Side-chain replacements in a nanobody against IorB3

The target is IorB3: MISLNHDPYNLIITGVGGQGNVISSRMIGNMLAAKGFKITIGETFGASQRGGSVMSHVRISSTATLSPQIPIHQAHMVVSLEPMETLRVLESYGNPSTGVICNTRPTHPIGVISGRLSYPTLAEMKRAINLVSERAWFFDATQMATEIGDPIFANIIMAGALAATGELPLDRQVFEQTLKSKFTPDKVKLNLTAFDQGHAMINNYQTKDLN

The starting nanobody, numbered sequentially along its chain: EVQLVESGGGLVQPGGSLRLSCAASGRTVSDLDLAWYRQAPGKGRELVAGIVTSGLTFYADSVKGRFTISRDNAKNTLYLQMNSLRPEDTAVYYCVATDVYYDDDTVDETVLSVYWGQGTLVTVSS

Computed backbone of the complex, before any changes:
């Protein structure tokens, strides 16, 4: 039996647009349930008055069914499709040991579009995220997904990246078997390509840790 | 090597104000990404506020509107102005710095070193 680095393990999946985050949280939850873990998912926390913003809490335990909401400051990993949403999540749920996987393609909120709010530069957001997390990976999953054929693949790329961190037992074979039960062979191949590209992005990530 | 020394903690009544200071040496505060964290008894460390080299600030939801982070480059000091204090703000407050630079020849290469102060105690009690 594979042990968790933390039990419960607290995962947040966030972004804009809603539907992709729910699909990602359920897919990740199903893969972990197939490994025998107990999975609790709470969705759309903190999003109701902002429109577009979505946050899913995925709590993983070997033994217990848990409250669906992660306690404040207790996130272990944040996987995000939007850089500013990443920082917003970390402001409530982050701690010095939190890991971050962040898609760098911005999706501007209504206030920025209307000119009422400024949107920080990507460099500013990367600095802030690095300041308030233990480790952060940044890449443009949206561009990668578009090159595969559809922006919807960004969620699968992020799942592959999460798997590559080794924090959770998200293996390729479990993912493939899940896909084969639901999709045509062509669709299975595209989803595996997306997963593998996300996985490779983390394995090939160029950074230095000078402590 | 960066060194950080916090000061200004103490006992204060609910609704009161306090200003924390973090004196930095070894590097200028304008070249560092800086934050305040706090740790209440029996709890983990949690973000309070941060300021990056550009001057962008951000705050934990629990302190927005009450606390203000700032820096004074001439004194090489980071500040936290804490207003409308509540008993739940009782904690040891830590100054944190991250040293980040870019290598112009290797785009996106970032070097990180993290420095923590020793902390200053804030007690909010009647």
């Amino acid at each position: 039996m594979i042990s968790l680095n933390h039990d419960p393990y607290n995962l947040i999946i966030t972004g804009v647009g809603g539907q992709g985050n729910v699909i990602s949280s359920r897919m990740i939850g199903n893969m972990l349930a197939a490994k025998g873990f107990k999975i609790t998912i709470g969705e759309t926390f903190g999003a109701s008055q902002r429109g577009g913003s979505v946050m899913s809490h995925v709590r993983i335990s070997s033994t217990a069914t848990l409250s669906p909401q992660i306690p404040i400051h207790q996130a272990h990993m944040v996987v995000s499709l939007e850089p500013m949403e990443t920082l917003r999540v970390l402001e409530s749920y982050g701690n010095p040991s939190t890991g971050v996987i962040c898609n760098t393609r911005p999706t501007h909120p209504i206030g920025v579009i209307s000119g009422r709010l400024s949107y920080p530069t990507l460099a500013e957001m990367k600095r802030a995220i690095n300041l308030v997390s233990e480790r952060a990976w940044f890449f443009d999953a949206t561009q990668m997904a578009t090159e595969i054929g559809d922006p919807i693949f960004a969620n699968i790329i992020m799942a592959g990246a999460l798997a590559a961190t080794g924090e959770l037992p998200l293996d390729r074979q479990v993912f493939e078997q899940t896909l084969k039960s639901k999709f045509t062979p062509d669709k299975v191949k595209l989803n595996l390509t997306a997963f593998d590209q996300g996985h490779a992005m983390i394995n090939n990530y160029q950074t230095k840790d000078l402590n | 090597e960066v060194q950080l020394v916090e000061s200004g903690g103490g006992l204060v009544q609910p609704g009161g104000s306090l200003r924390l200071s973090c004196a930095a040496s070894g590097r200028t505060v304008s070249d560092l990404d800086l934050a305040w964290y706090r740790q209440a008894p029996g709890k983990g460390r949690e973000l309070v506020a941060g300021i990056v080299t550009s001057g962008l600030t951000f705050y934990a939801d629990s302190v927005k509107g009450r606390f203000t982070i700032s820096r004074d480059n001439a004194k090489n000091t980071l500040y936290l102005q804490m207003n409308s204090l509540r008993p739940e703000d009782t904690a040891v407050y830590y100054c944190v710095a991250t040293d980040v630079y870019y290598d112009d020849d290797t785009v996106d290469e970032t070097v990180l070193s993290v420095y923590w102060g020793q902390g200053t105690l804030v007690t909010v009690s009647s």

All structures and binding outcomes described here are predicted by computation, and none has been measured in a laboratory.

1. What happens when the binder's CDR3 takes the replacement Tyr102 to Trp? In the starting design, this tyrosine only grazes the target's Ala123 and Arg127. Prediction: The variant is expected to be a far weaker binder, and the starting design remains the running best. The model cannot place the variant on the target reliably, so there are no new contacts to read. The larger ring system may be hard to accommodate beside the target helix.

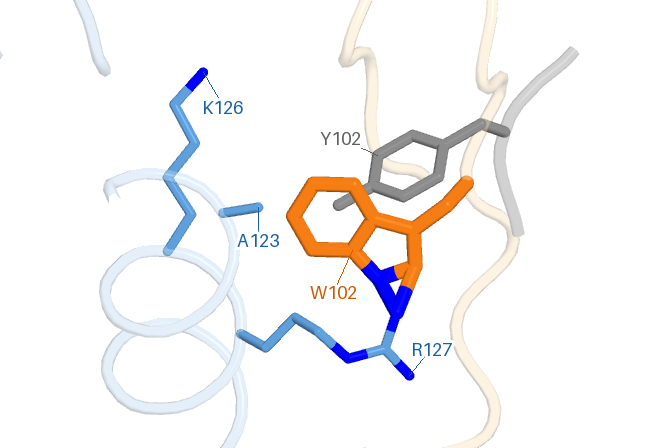
Tyr102 to Trp near the target's Ala123, Lys126 and Arg127, with the old side chain in gray, the new one in orange and target residues in blue. Each close-up shows one of several predicted models, with close polar atoms joined by dashes; some don't hold up in repeat predictions, and the text doesn't count them.

2. How does the binder fare with Ile51 to Trp in CDR2? The isoleucine makes only marginal contact with the target's Leu131. Prediction: It underperforms in silico by a wide margin, and the replacement is dropped. Tryptophan has the same marginal contact with Leu131, so the contacts do not explain the loss. One possibility is that its bulk disturbs the nanobody's own packing beneath CDR2.

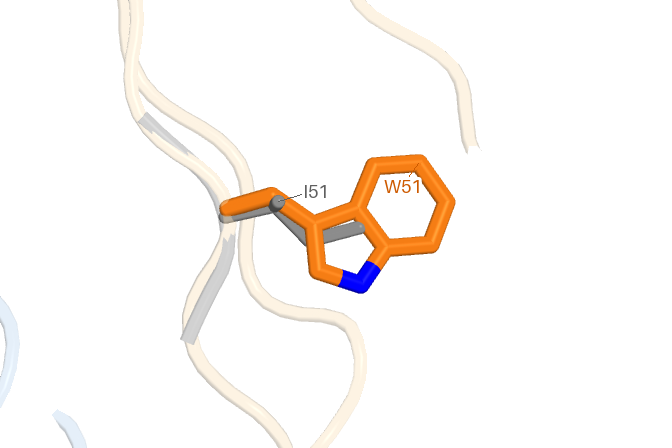
Ile51 to Trp, with no target residue near enough to be drawn.

3. What does Leu56 to Asp do in the binder's CDR2? The leucine rests against the target's Pro120 and Glu124. Prediction: By the model, this variant is far less likely to bind than the running best, so Leu56 stays. No dependable bound arrangement emerges. Aspartate probably costs a nonpolar contact with the proline while bringing a negative charge close to that of Glu124.

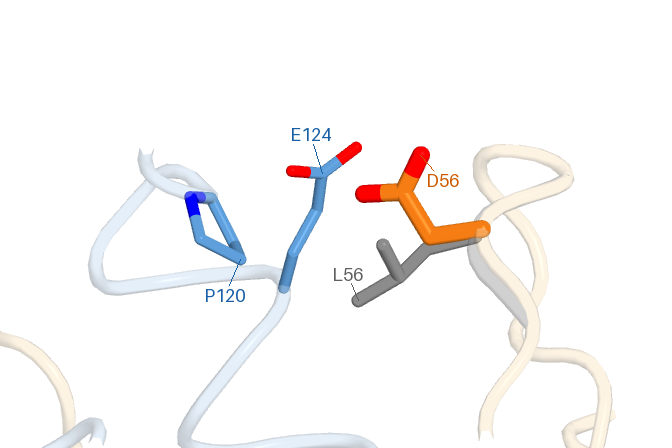
Leu56 to Asp, with the variant laid onto the earlier design's pose beside the target's Pro120 and Glu124.

4. What follows from Ser113 to Gly in the binder's CDR3? The serine has no consistent contact with the target. Prediction: The variant outperforms the starting design in silico and becomes the running best. Glycine makes no consistent contact either, but others appear: the binder's Thr53 meets the target's Arg127, and the binder's Glu109 forms a salt bridge with the target's Lys126 and lies against its Phe138. Glycine allows backbone angles that other residues disfavor, so it may help indirectly by letting the loop settle differently.

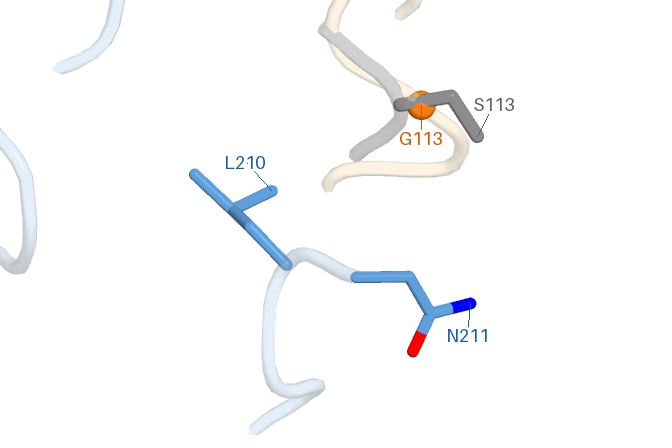
Ser113 to Gly, shown with the target's Leu210 and Asn211.

5. What is the effect of Phe58 to Val in the binder's CDR2? The ring lies across a nonpolar patch formed by the target's Leu87, Ala128, Leu131 and Val132. Prediction: Expected binding is about the same, and the running best keeps Phe58. Valine touches the target's Glu91 instead. The binder also gains hydrogen bonds, from its Asp61 backbone to the backbone of Glu91 and from its Val100 backbone to the target's Arg127. These may offset the lost ring contacts.

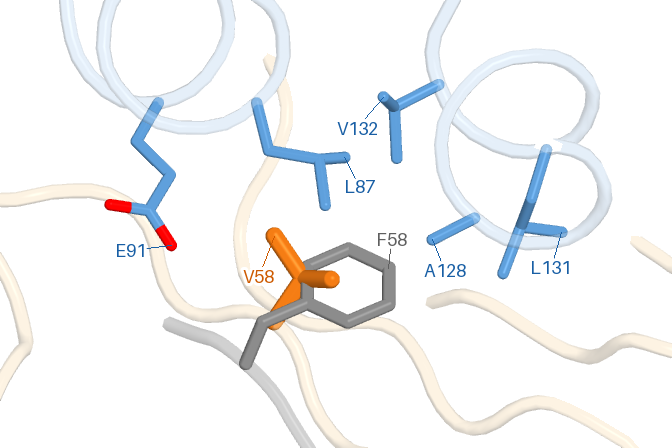
Phe58 to Val among the target's Leu87, Glu91, Ala128, Leu131 and Val132.

6. Does Thr98 to Val in the binder's CDR3 make a difference? The threonine just brushes the target's Leu131. Prediction: The variant performs on a par with the running best in silico and is not carried forward. Valine, which has a methyl group in place of the threonine hydroxyl, sits more fully against Leu131. That small addition of nonpolar contact seems too little to matter.

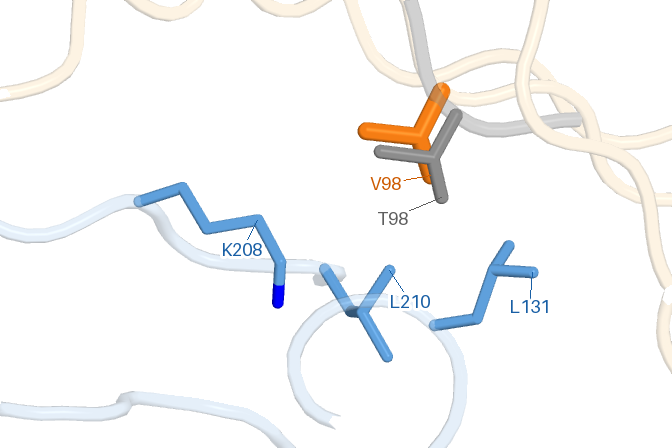
Thr98 to Val, shown with the target's Leu131, Lys208 and Leu210.

7. What about Thr98 to Lys at the same binder position? The starting point is again a threonine in faint contact with the target's Leu131. Prediction: This variant is expected to be a stronger binder, and Lys98 joins Gly113 in the running best. The lysine lies along Leu131 and forms hydrogen bonds to the backbone of the target's Asn130 and Ser133, although the salt bridge from the binder's Glu109 to the target's Lys126 is lost. Backbone carbonyls at the end of a helix often lack partners, and lysine probably helps by reaching them, which threonine and valine do not.

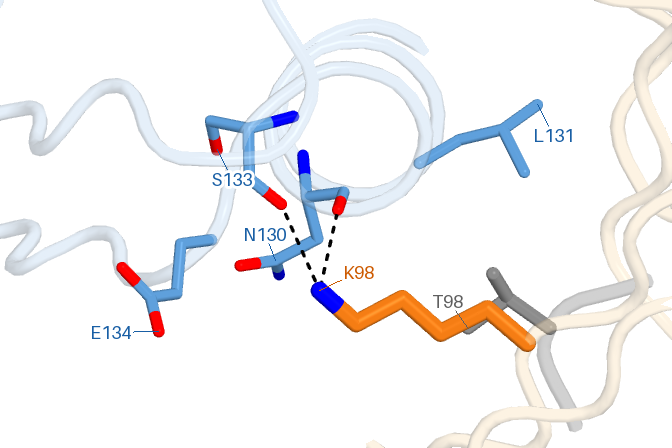
Thr98 to Lys beside the target's Asn130, Leu131, Ser133 and Glu134.

8. How do Leu56 to Tyr in CDR2 and Glu109 to Leu in CDR3 act together? In the running best, Leu56 touches the target's Pro120 and Glu124, and Glu109 forms a hydrogen bond with the target's Tyr205. Prediction: The pair makes the design more likely to bind, by the model, and both are carried forward. Tyr56 keeps the leucine's contacts and adds the target's Leu87, while Leu109 settles against the target's Lys126, Arg127 and Asn130. The binder's Val100 now touches Arg127, its Tyr102 trades Arg127 and Asn130 for the target's Ala123, and its Thr110 leaves the target's Lys208. Broader nonpolar contact, including the carbon stems of charged side chains, may explain the gain, but neither replacement can be credited alone.

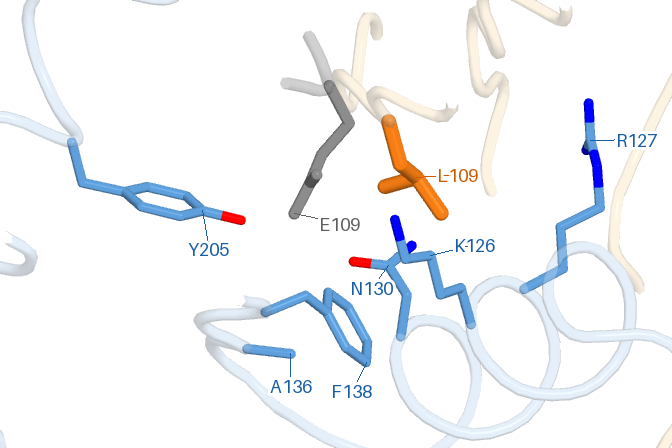
Glu109 to Leu, shown with the target's Lys126, Arg127, Asn130, Ala136, Phe138 and Tyr205.

9. What comes of combining Asp33 to Asn in CDR1 with Phe58 to Lys in CDR2? The binder's Asp33 touches the target's Arg127 and Leu131 and forms a salt bridge with the arginine. Its Phe58 covers the target's Leu87, Glu91, Ala128, Leu131 and Val132. Prediction: A far weaker binder is expected, and neither replacement is kept. The model finds no trustworthy placement for the variant. Removing the charge that pairs with Arg127 and putting a charge on a mostly nonpolar patch could each do harm, and this step does not separate them.

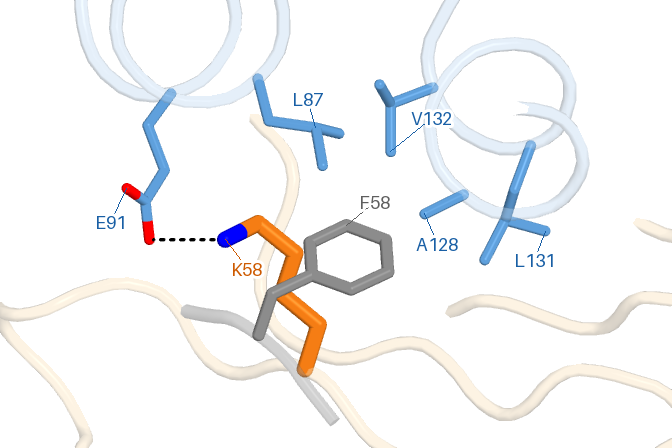
Phe58 to Lys, shown with the target's Leu87, Glu91, Ala128, Leu131 and Val132.

10. How does the binder respond to Tyr102 to Ile in CDR3? The tyrosine now rests on the target's Ala123. Prediction: By the model, the variant is about as likely to bind as the running best, which keeps Tyr102. Isoleucine touches both Ala123 and the target's Arg127. Elsewhere, the binder's Tyr37 forms a hydrogen bond to the backbone of the target's Leu131, and the binder's Lys98 and Val107 meet the target's Asn130 and Ala123, respectively. Taken with step 1, on an earlier design, this suggests that the position accepts a smaller side chain more readily than a larger one.

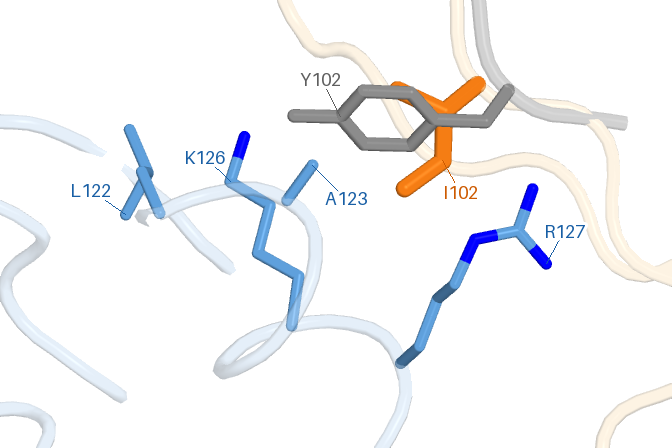
Tyr102 to Ile near the target's Leu122, Ala123, Lys126 and Arg127.

11. What happens with Asp33 to Ser and Phe58 to Asn together? The binder's aspartate pairs with the target's Arg127 and touches Leu131, while its phenylalanine spans the target's Leu87, Glu91, Ala128, Leu131 and Val132. Prediction: The variant underperforms the running best in silico and is set aside. Ser33 retains only Leu131, and Asn58 merely skims Glu91, Ala128 and Val132. The binder's Thr53 also loses Arg127, and new contacts from its Tyr37, Tyr56 and Asp61 do not make up the difference. Since valine is tolerated at position 58, the missing salt bridge is a plausible cause, though the polar asparagine may contribute.

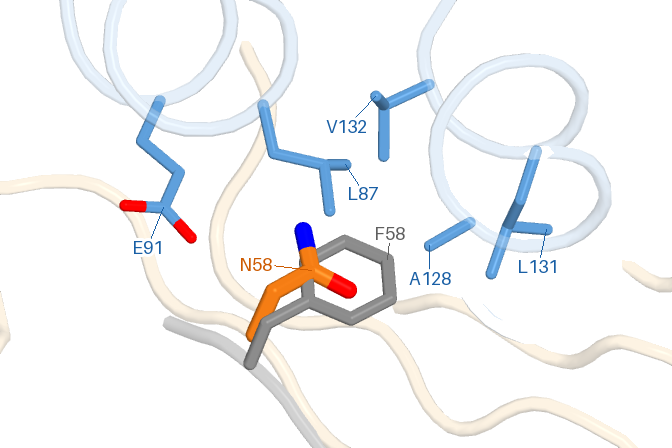
Phe58 to Asn among the target's Leu87, Glu91, Ala128, Leu131 and Val132.

12. What does Thr53 to Tyr do in the binder's CDR2? The threonine lies against the target's Arg127. Prediction: Little change in binding is expected, so Thr53 stays. Tyrosine touches the same arginine and finds no new partner, which suggests that its extra bulk goes largely unused.

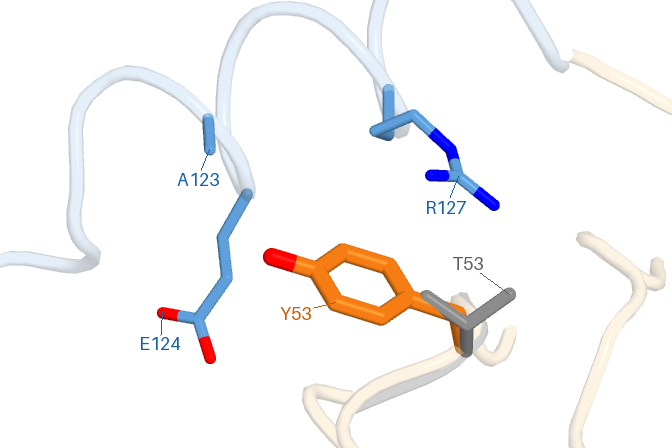
Thr53 to Tyr beside the target's Ala123, Glu124 and Arg127.

13. How does the binder fare with both Tyr56 to Phe and Phe58 to Leu in CDR2? Tyr56 contacts the target's Leu87, Pro120 and Glu124, and Phe58 contacts the target's Leu87, Glu91, Ala128, Leu131 and Val132. Prediction: In silico the pair roughly matches the running best, and neither replacement is adopted. Phe56 keeps the tyrosine's contacts and adds Ala128, whereas Leu58 holds only Ala128 and Val132. The binder's Leu47 also loses touch with Glu91. This part of the target appears to accept more than one arrangement of nonpolar side chains.

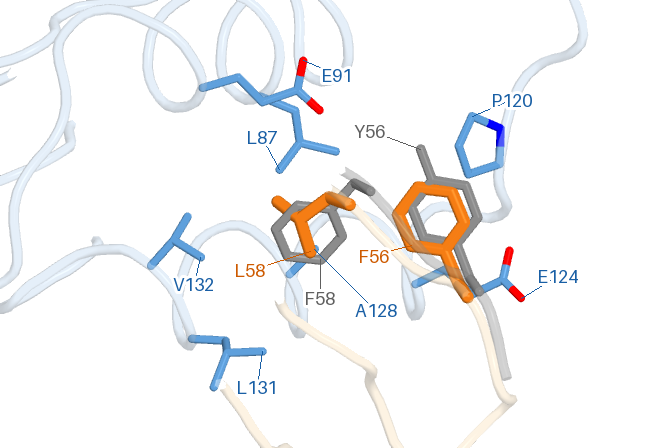
Tyr56 to Phe and Phe58 to Leu, shown with the target's Leu87, Glu91, Pro120, Glu124, Ala128, Leu131 and Val132.

14. What is the effect of Tyr59 to Ile in the binder's CDR2? The tyrosine has only a glancing contact with the target's Glu91. Prediction: The model makes binding about equally likely, and the running best is unchanged. Isoleucine is just as peripheral, and the salt bridge between the binder's Lys64 and Glu91 disappears. That charge pair may contribute little, as is common for salt bridges exposed to water.

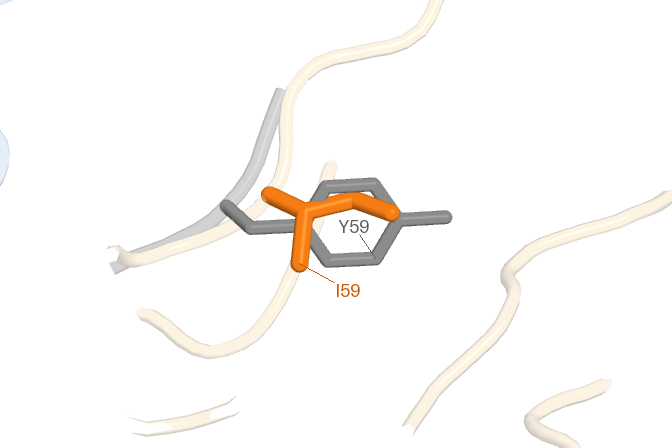
Tyr59 to Ile, with no target residue close enough to appear.

15. What does Tyr56 to Phe do on its own? The binder's tyrosine sits against the target's Leu87, Pro120 and Glu124. Prediction: The variant is expected to bind about as strongly as the running best, so Tyr56 is retained. Phenylalanine preserves those contacts and adds the target's Ala128, as in step 13. The hydroxyl therefore seems dispensable, and the result with aspartate in step 3 also fits a preference for nonpolar surface here.

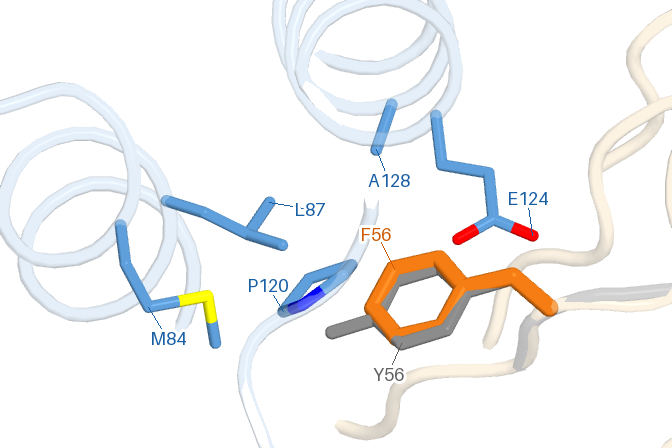
Tyr56 to Phe near the target's Met84, Leu87, Pro120, Glu124 and Ala128.

16. What follows from Asp33 to Phe in the binder's CDR1? The aspartate touches the target's Leu131 and Arg127, forming a salt bridge with the latter. Prediction: The variant falls far short of the running best in silico, and Asp33 stays. Its position on the target is too uncertain for contacts to be assigned. Phenylalanine removes the charge and adds bulk, and either could matter. Every variant lacking Asp33 fares worse, however, which points to the pairing with Arg127.

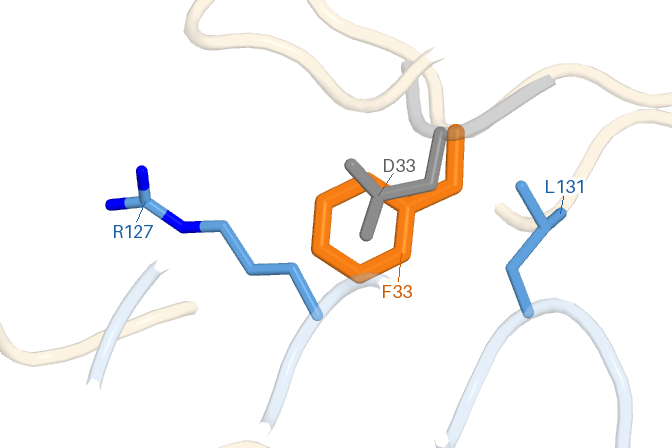
Asp33 to Phe, shown with the target's Arg127 and Leu131.

17. How does the binder respond to Val100 to Gln in CDR3? The valine leans on the target's Arg127. Prediction: By the model, the likelihood of binding is about the same, and Val100 is kept. Gln100 forms hydrogen bonds with Arg127, involving the backbone of each residue, and with the target's Asn130. Both Gln100 and the binder's Lys98 also rest against Asn130. The new bonds may only repay the cost of taking polar groups out of water.

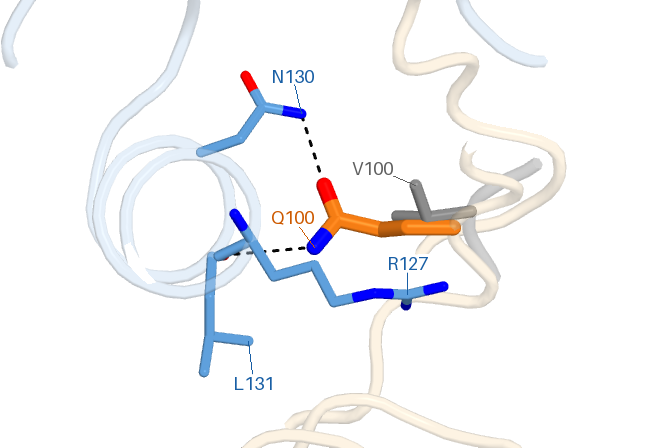
Val100 to Gln beside the target's Arg127, Asn130 and Leu131.

The best design overall is the one from step 8: EVQLVESGGGLVQPGGSLRLSCAASGRTVSDLDLAWYRQAPGKGRELVAGIVTSGYTFYADSVKGRFTISRDNAKNTLYLQMNSLRPEDTAVYYCVAKDVYYDDDTVDLTVLGVYWGQGTLVTVSS

It carries Leu56 to Tyr, Thr98 to Lys, Glu109 to Leu and Ser113 to Gly. It is expected to be a far stronger binder than the starting nanobody, and its interface is predicted with confidence.

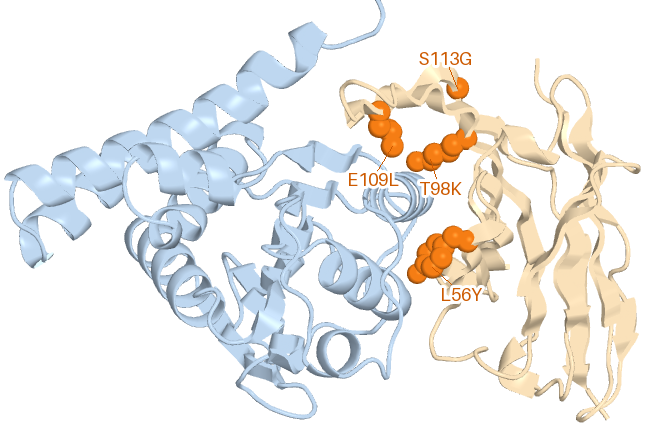
The whole final complex, with the target in pale blue, the binder in pale orange and the side chains that differ from the start as orange spheres.

The predictions favor a binder that covers the IorB3 helix around Arg127 and Leu131 with nonpolar side chains and a few well-placed charges. On the binder, they favor aspartate at position 33 to pair with the target's Arg127, and lysine at 98 to reach the backbone at the end of that helix. They also favor glycine at 113, probably for its effect on the shape of CDR3. An aromatic ring at 56, either tyrosine or phenylalanine, is favored in combination with leucine at 109, though their separate shares are unknown.

Binder position 58 faces a mostly nonpolar patch and accepts phenylalanine, valine or, alongside Phe56, leucine. Positions 53, 59, 100 and 102 each tolerate a replacement without gain, so added contacts alone do not promise stronger predicted binding. Framework contacts with the target's His73, Ser92 and Pro96 are present in both the starting and final designs, but their importance is untested.

The predictions disfavor tryptophan at binder positions 51 and 102, aspartate at 56 beside the target's Glu124, and phenylalanine at 33. They also argue against giving up Asp33 while placing a polar or charged side chain at 58.